Scientist: The target is the tRNA threonylcarbamoyladenosine biosynthesis protein TsaE: MAEKLKFKKKNLFITSNPSETIKLGKKIAKRLRPGDIIFLYGELGAGKTTLIKGIARGLGIKKLIISPSFVLVKEYPQKNFFHIDLYRIKDFDFLMSGLNEYLSKKNIVAIEWAEKIENLVKPEKNIIKIKINLKENEKREISVETN

The starting nanobody, numbered sequentially along its chain, is: DVQLVESGGGLVQAGGSLRLSCAASGFTFSDYVMYWGRQAPGKGREWVSGISRNSYVTAYASSVKGRFTISRDNAKNTLYLQMNNLKPEDTALYYCVKNGRPGGKYHPRPATDFYWGQGTQVTVSS

Folding the sequences together gives this model.
């Protein structure tokens, strides 16, 4: 019997390889609800897309998960899941391009490079902040904070 | 015809507050992202704030963040800007701005066509 991961307002996890990061993503997915917005922070190569792979798999998405960085968004509409990569976005373009339309009561949205829009989304919304820090020996320190 | 009628401007001392309103007509207000823009004397137009159709996302220029609050009432077709702790550098003609295309869909290229109202003057004295 798999035990549910119990989340507090702030949780800290250590992973030692991509498989453990994917497993954590699957556990996070079980706590997600429609309308949740996942803000992902971390350096290039820290494991943001790997964690999202775990989240997507935990939501039942079987397709290969790759970063949408050149197209900004990958859609998985059958599960109302959307993966946004803001690496190349500027200023007010989030609103002017309509990326904000993915943020709805129905959708679960995972956003890489969320620092670019974190002050644009109302703080009272269902925001889950995930920060991934590189550590020694290929480990990752992953903090998960809910509002 | 699209009409954007701003009101609520005026003369106020530094540190004071004003609330701007924009009455919108001639389009389905709730289908559009809306913005406030401004133009200070001798300067170009700049974006001040923006708000998504459902108010889930708001954006602010760094110069006004924490002092200004954008909101909308879709039932009344009205856009608002609450301006607190006003500074002389906030002196400008303030415009209600409609996005050039309706929301509801992502487009890889940001909108470039916008409809600007006539503006309401805000003057902040020191």
């Amino acid at each position: 019997m798999a035990e549910k991961l119990k989340f507090k307002k702030k949780n800290l996890f250590i992973t030692s390889n991509p498989s453990e990061t994917i497993k954590l993503g699957k556990k996070i997915a079980k706590r997600l609800r429609p309308g949740d917005i996942i803000f992902l922070y971390g350096e290039l190569g820290a494991g943001k897309t790997t964690l999202i792979k775990g989240i997507a798999r935990g939501l039942g998405i079987k397709k290969l998960i790759i970063s949408p960085s050149f197209v900004l968004v990958k859609e998985y509409p059958q599960k109302n899941f959307f993966h946004i990569d803001l690496y190349r976005i500027k200023d007010f373009d989030f609103l002017m391009s309509g990326l904000n339309e993915y943020l709805s009561k129905k959708n679960i949205v995972a956003i890489e490079w969320a620092e670019k829009i974190e002050n644009l989304v109302k703080p009272e919304k269902n925001i889950i902040k995930i920060k991934i820090n590189l550590k020694e020996n290929e480990k990752r320190e992953i903090s998960v904070e809910t509002n | 015809d699209v009409q954007l009628v701003e009101s609520g401007g005026g003369l106020v001392q530094a540190g004071g507050s004003l609330r701007l309103s924009c009455a919108a007509s001639g389009f389905t207000f709730s289908d559009y992202v809306m913005y406030w823009g401004r133009q200070a004397p001798g300067k170009g137009r700049e974006w001040v704030s923006g708000i998504s159709r459902n108010s889930y996302v708001t954006a602010y220029a760094s110069s006004v963040k924490g002092r200004f609050t954008i909101s909308r009432d879709n039932a009344k077709n009205t856009l608002y800007l609450q301006m607190n702790n006003l500074k002389p550098e906030d002196t400008a003609l303030y415009y209600c701005v409609k996005n050039g295309r309706p929301g509801g869909k992502y487009h890889p290229r940001p909108a470039t066509d916008f409809y600007w109202g006539q503006g309401t003057q805000v003057t902040v004295s020191s």

The structures and binding effects, however plausible, are computed rather than measured.

What do G103N, G104R, Y106N and H107N do in the binder's CDR3?

Colleague: The mutant ranks about the same, so we keep the starting design. Binder N106 retains only target Y102 from the tyrosine's broad patch, adding a hydrogen bond to target N107. Backbone hydrogen bonds to target M96, S97 and E101 disappear, but new contacts from binder N103 and P108 may compensate.

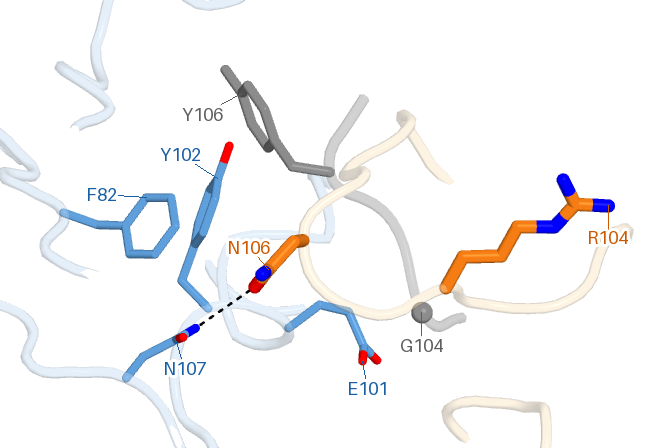
Y106N and G104R near target E101, Y102 and N107, with the old binder overlaid on the new pose, old side chains gray, new ones orange and target residues blue. Dashes in these pictures mark polar contacts in a single prediction; the description keeps to bonds found in a majority of the models.

Scientist: What about V33N in CDR1, S55W in CDR2, and H107R and P110V in CDR3?

Colleague: This ranks worse. Binder N33 trades a hydrophobic contact with target L95 for a hydrogen bond to target N100. Binder R107 swaps its backbone bond to target S97 for a salt bridge with E75, while V110 loses target D93 and M96. The polar gains may not repay the lost packing.

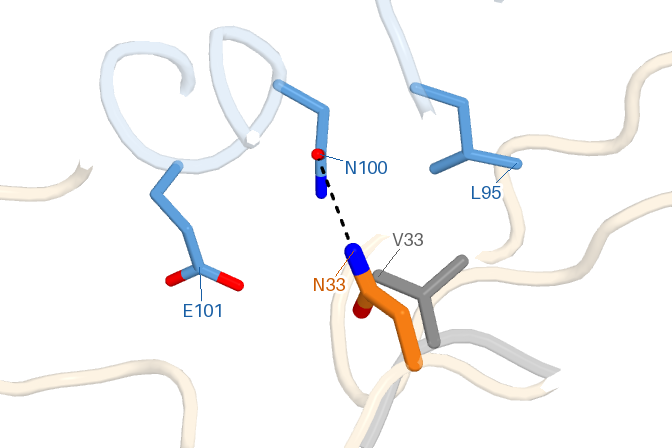
V33N beside target L95, N100 and E101.

Scientist: And Y35F in CDR1, with G50E, S55L and Y56H in CDR2?

Colleague: The mutant ranks far lower, with no reliable placement on the target. Originally, binder Y56 lies against target L103 and K125, and G50 grazes target F92 and L95. A charged glutamate may fit poorly beside those hydrophobic residues, though no mutation is isolated.

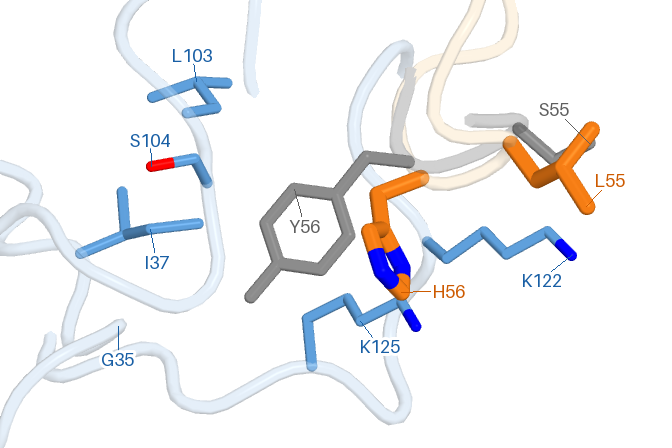
Y56H and S55L overlaid on the earlier pose, near target L103, K122 and K125.

Scientist: Suppose we combine V57L and T58M in CDR2 with Y106W and A111S in CDR3.

Colleague: That is expected to be a weaker binder. Binder L57 and W106 each trade contacts, and S111 keeps its backbone bond to target M96. Binder M58 reaches target K122 but loses the backbone hydrogen bond to L120, which may matter more than the added bulk.

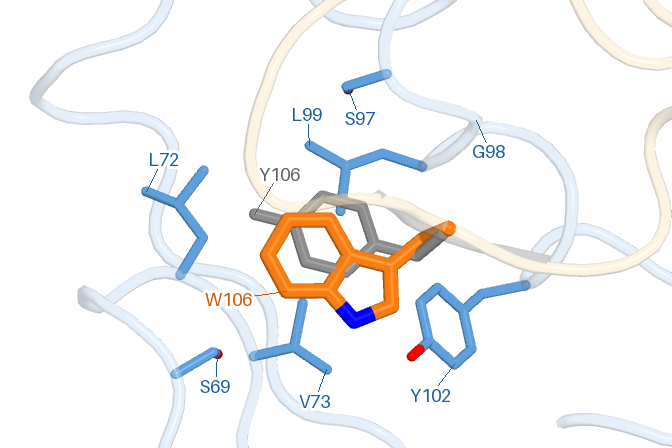
Y106W among target L72, V73, G98, L99 and Y102.

Scientist: What happens with just G103N and G104K?

Colleague: The ranking is essentially unchanged, and the starting design stays. Binder N103 settles against target E101, while position 104 loses its backbone bond there. The lysine forms no salt bridge, so a nearby positive charge seems insufficient.

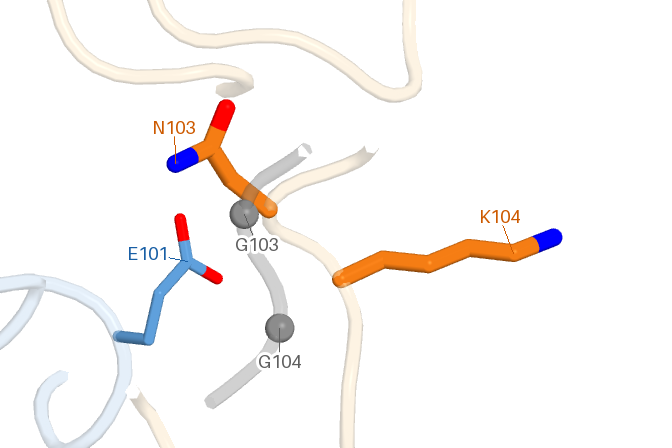
G103N and G104K beside target E101.

Scientist: How do R53A and S55P fare in CDR2?

Colleague: They rank much worse, and the binding position becomes uncertain. Alanine cannot make binder R53's salt bridge with target E101. Binder S55 only brushes target K122, but proline could distort the loop, so either mutation might be responsible.

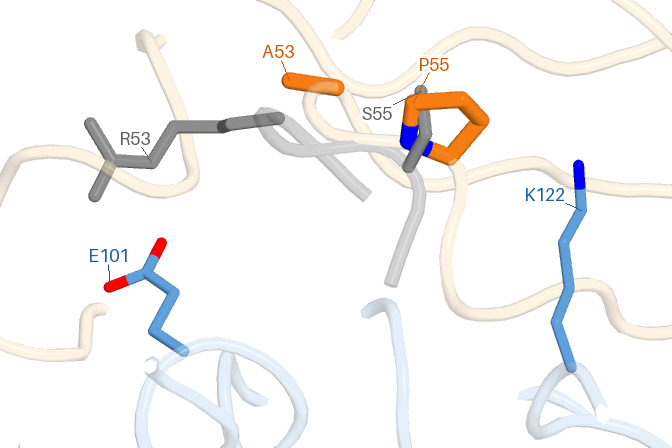
S55P and R53A with target E101 and K122.

Scientist: What about Y56L and T58I, also in CDR2?

Colleague: This pair ranks better and becomes the best design so far. Binder L56 keeps target L103 and contacts V121 and K122 in place of K125. Both positions preserve their backbone hydrogen bonds, to target K122 and L120. Aliphatic side chains plausibly suit this stretch, and isoleucine retains threonine's beta branching, which favors an extended backbone.

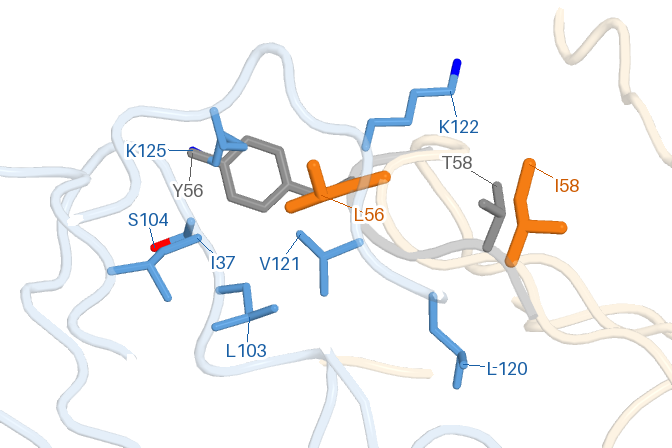
Y56L and T58I near target L103, L120, V121, K122 and K125.

Scientist: On that design, what do R53Y and A111I do?

Colleague: The mutant ranks far lower and has no dependable bound structure. Tyrosine lacks the charge that pairs binder R53 with target E101. Isoleucine might also crowd the spot where binder A111 skims target M96.

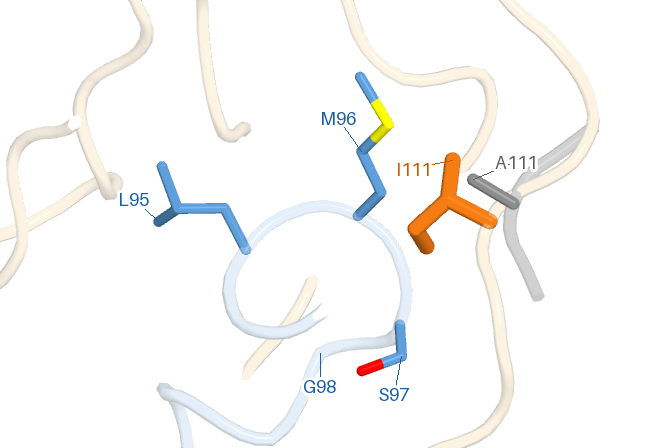
A111I overlaid on the earlier pose, near target L95, M96 and S97.

Scientist: And I51M and N54D in CDR2, with H107Q in CDR3?

Colleague: We get a predicted stronger binder, and all three carry forward. Binder N54 has no consistent partner, whereas D54 forms a salt bridge with target K125, a plausible source of the gain. Binder M51 still only grazes target L95, Q107 gives up a hydrogen bond to target E75, and L56 loses target L103 and V121.

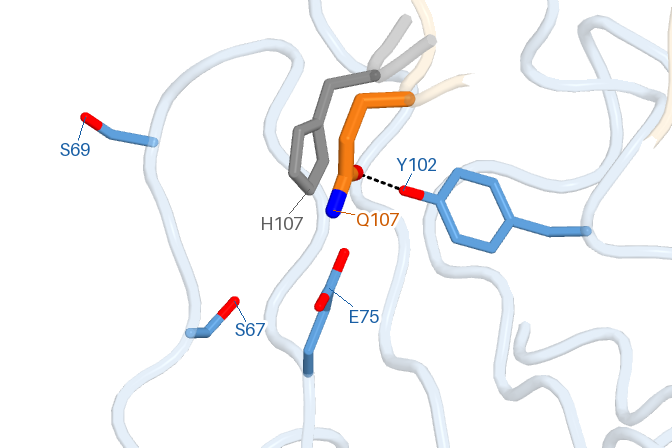
H107Q near target S69, E75 and Y102.

Scientist: What if we revert with M51I and add G103A, A111N and T112N in CDR3?

Colleague: That ranks much worse than the best design so far. Binder A103 gains contact with target E101, while positions 51 and 112 change little. Binder N111 loses alanine's backbone hydrogen bond to target M96, possibly loosening CDR3, although the contacts hardly explain so large a drop.

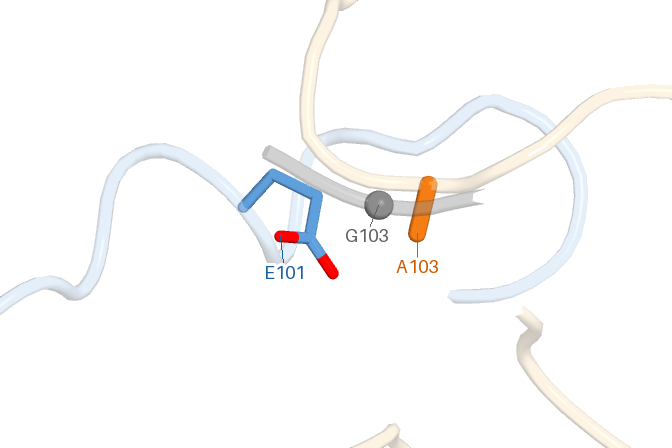
G103A beside target E101.

Scientist: How about R53Y and A59P in CDR2, with P108I in CDR3?

Colleague: A far weaker binder is expected, with no trustworthy pose. The salt bridge to target E101 is again impossible. Proline removes a backbone NH where binder A59 meets target F92 and L120, and isoleucine replaces the rigid ring resting on target Y102. Any of these could contribute.

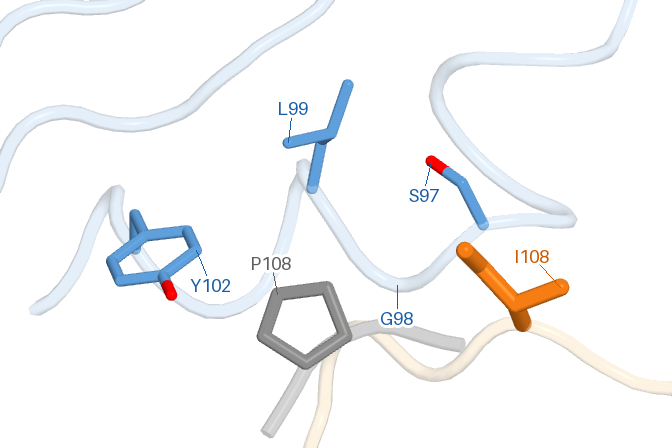
P108I overlaid on the earlier pose, near target G98, L99 and Y102.

Scientist: What comes of Y35F and A59Y, with P108R and F114N in CDR3?

Colleague: It ranks higher, making it the best design so far. Binder F35 extends its contact from target M96 to F92 and L95, while Y59 keeps target F92 and trades L120 for D91. Binder R108 loses target Y102 and N114 mostly withdraws from M96, but binder N99 gains a hydrogen bond to that methionine's backbone. Aromatic coverage of this hydrophobic helix may outweigh the losses. Y35F is evidently tolerable, despite appearing in an earlier low-ranking mutant.

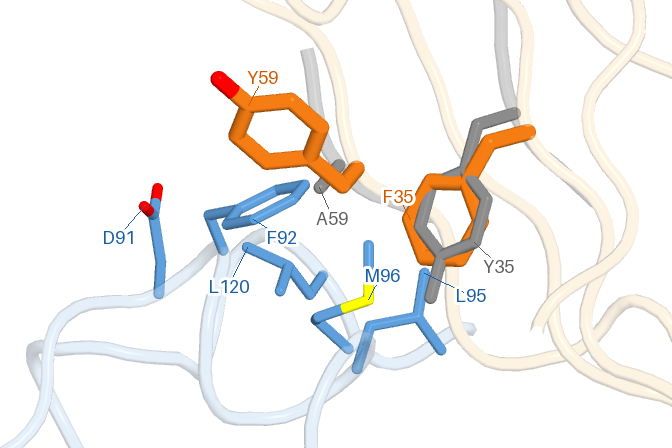
A59Y and Y35F against target D91, F92, L95 and M96.

Scientist: From there, what do G50L, L56N and Y106T do?

Colleague: The ranking falls much lower, and the complex cannot be placed reliably. Leucine adds bulk at binder G50, close to target L95. Smaller polar residues replace binder L56, which lies along target K122, E124 and K125, and Y106, which covers target L72, L99 and Y102. Crowding or lost packing could each be involved.

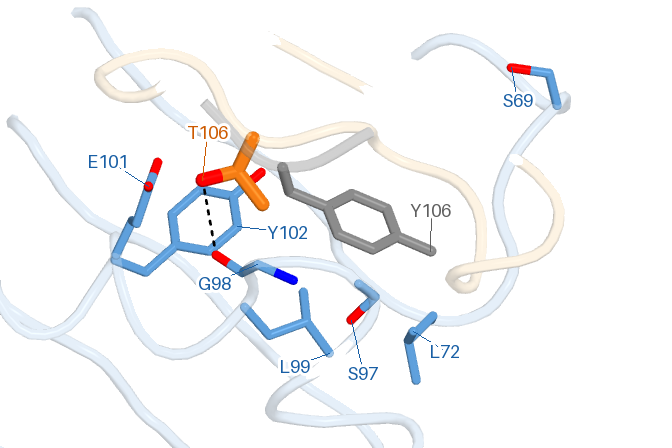
Y106T near target L72, L99 and Y102.

Scientist: And R53H and I58F in CDR2, with N99L and Y106L in CDR3?

Colleague: This mutant ranks far worse. Binder H53 loses the salt bridge to target E101, and the one between binder D54 and target K125 also goes. Binder L99 trades its hydrogen bond to target M96 for packing, L106 loses target L72 and L99, and F58 keeps isoleucine's contacts. Losing both charge pairs is a likely cost.

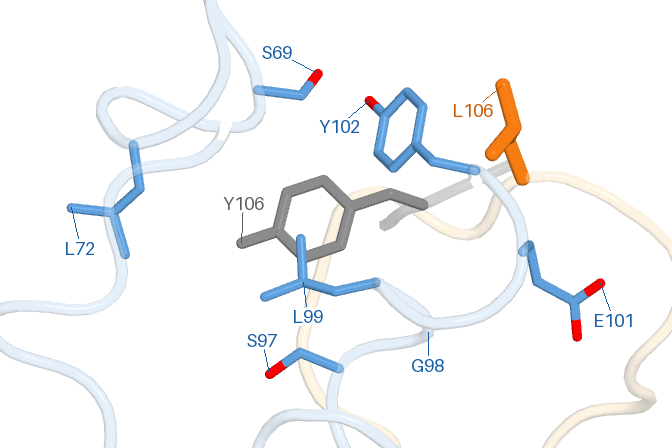
Y106L near target L72, L99, E101 and Y102.

Scientist: What about S55Y and I58L in CDR2, with K105E in CDR3?

Colleague: It is expected to be a much weaker binder, and its pose is uncertain. Binder S55 hardly reaches target K122, and K105 has no regular partner. Leucine removes the beta branching where binder I58 bonds to target L120's backbone, but the contacts don't settle the cause.

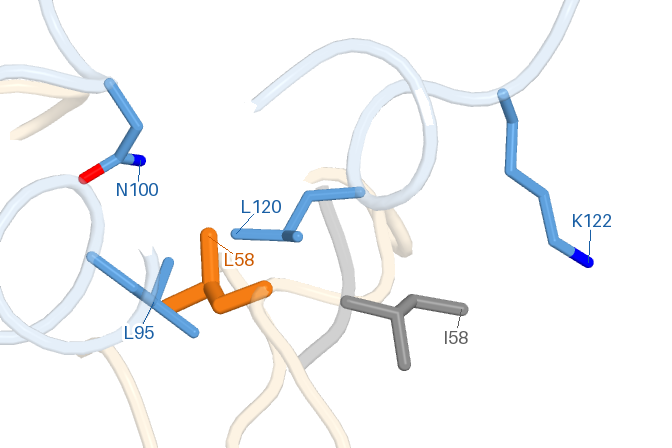
I58L overlaid on the earlier pose, near target L120 and K122.

Scientist: Which design is best overall?

Colleague: The one carrying Y35F, I51M, N54D, Y56L, T58I, A59Y, H107Q, P108R and F114N. It ranks far better than the start, with a confidently modelled interface. Its sequence is: DVQLVESGGGLVQAGGSLRLSCAASGFTFSDYVMFWGRQAPGKGREWVSGMSRDSLVIYYASSVKGRFTISRDNAKNTLYLQMNNLKPEDTALYYCVKNGRPGGKYQRRPATDNYWGQGTQVTVSS

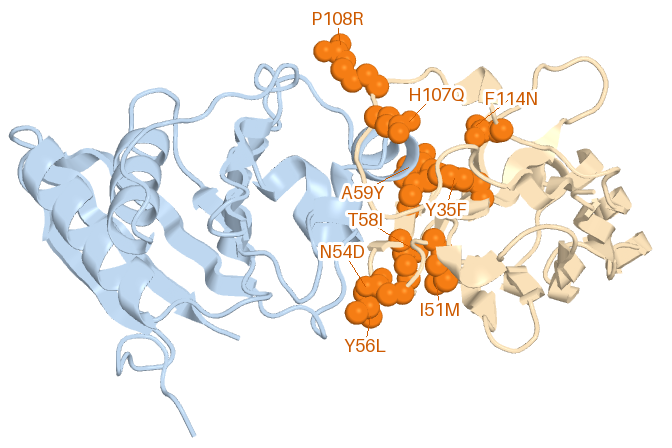
The final complex, with the target pale blue, the binder pale orange and side chains that differ from the start as orange spheres.

Scientist: What does this target want from a binder?

Colleague: The predictions favor hydrophobic coverage of target F92, F94, L95 and M96, supplied by binder V33, F35, W47, V57 and Y59. They favor aliphatic binder L56 and I58, whose backbones bond to target K122 and L120, and two charge pairs: binder R53 with target E101, and binder D54 with target K125. In CDR3, N99 hydrogen-bonds to target M96 and Y106 covers target L72, L99 and Y102, though one mutant tolerates asparagine at 106.

Every mutant replacing binder R53, G50, S55 or A111 ranks lower, so the predictions argue against removing that charge or enlarging those small residues, and against polar replacements for L56. Since mutations always come in groups, these preferences remain inferences.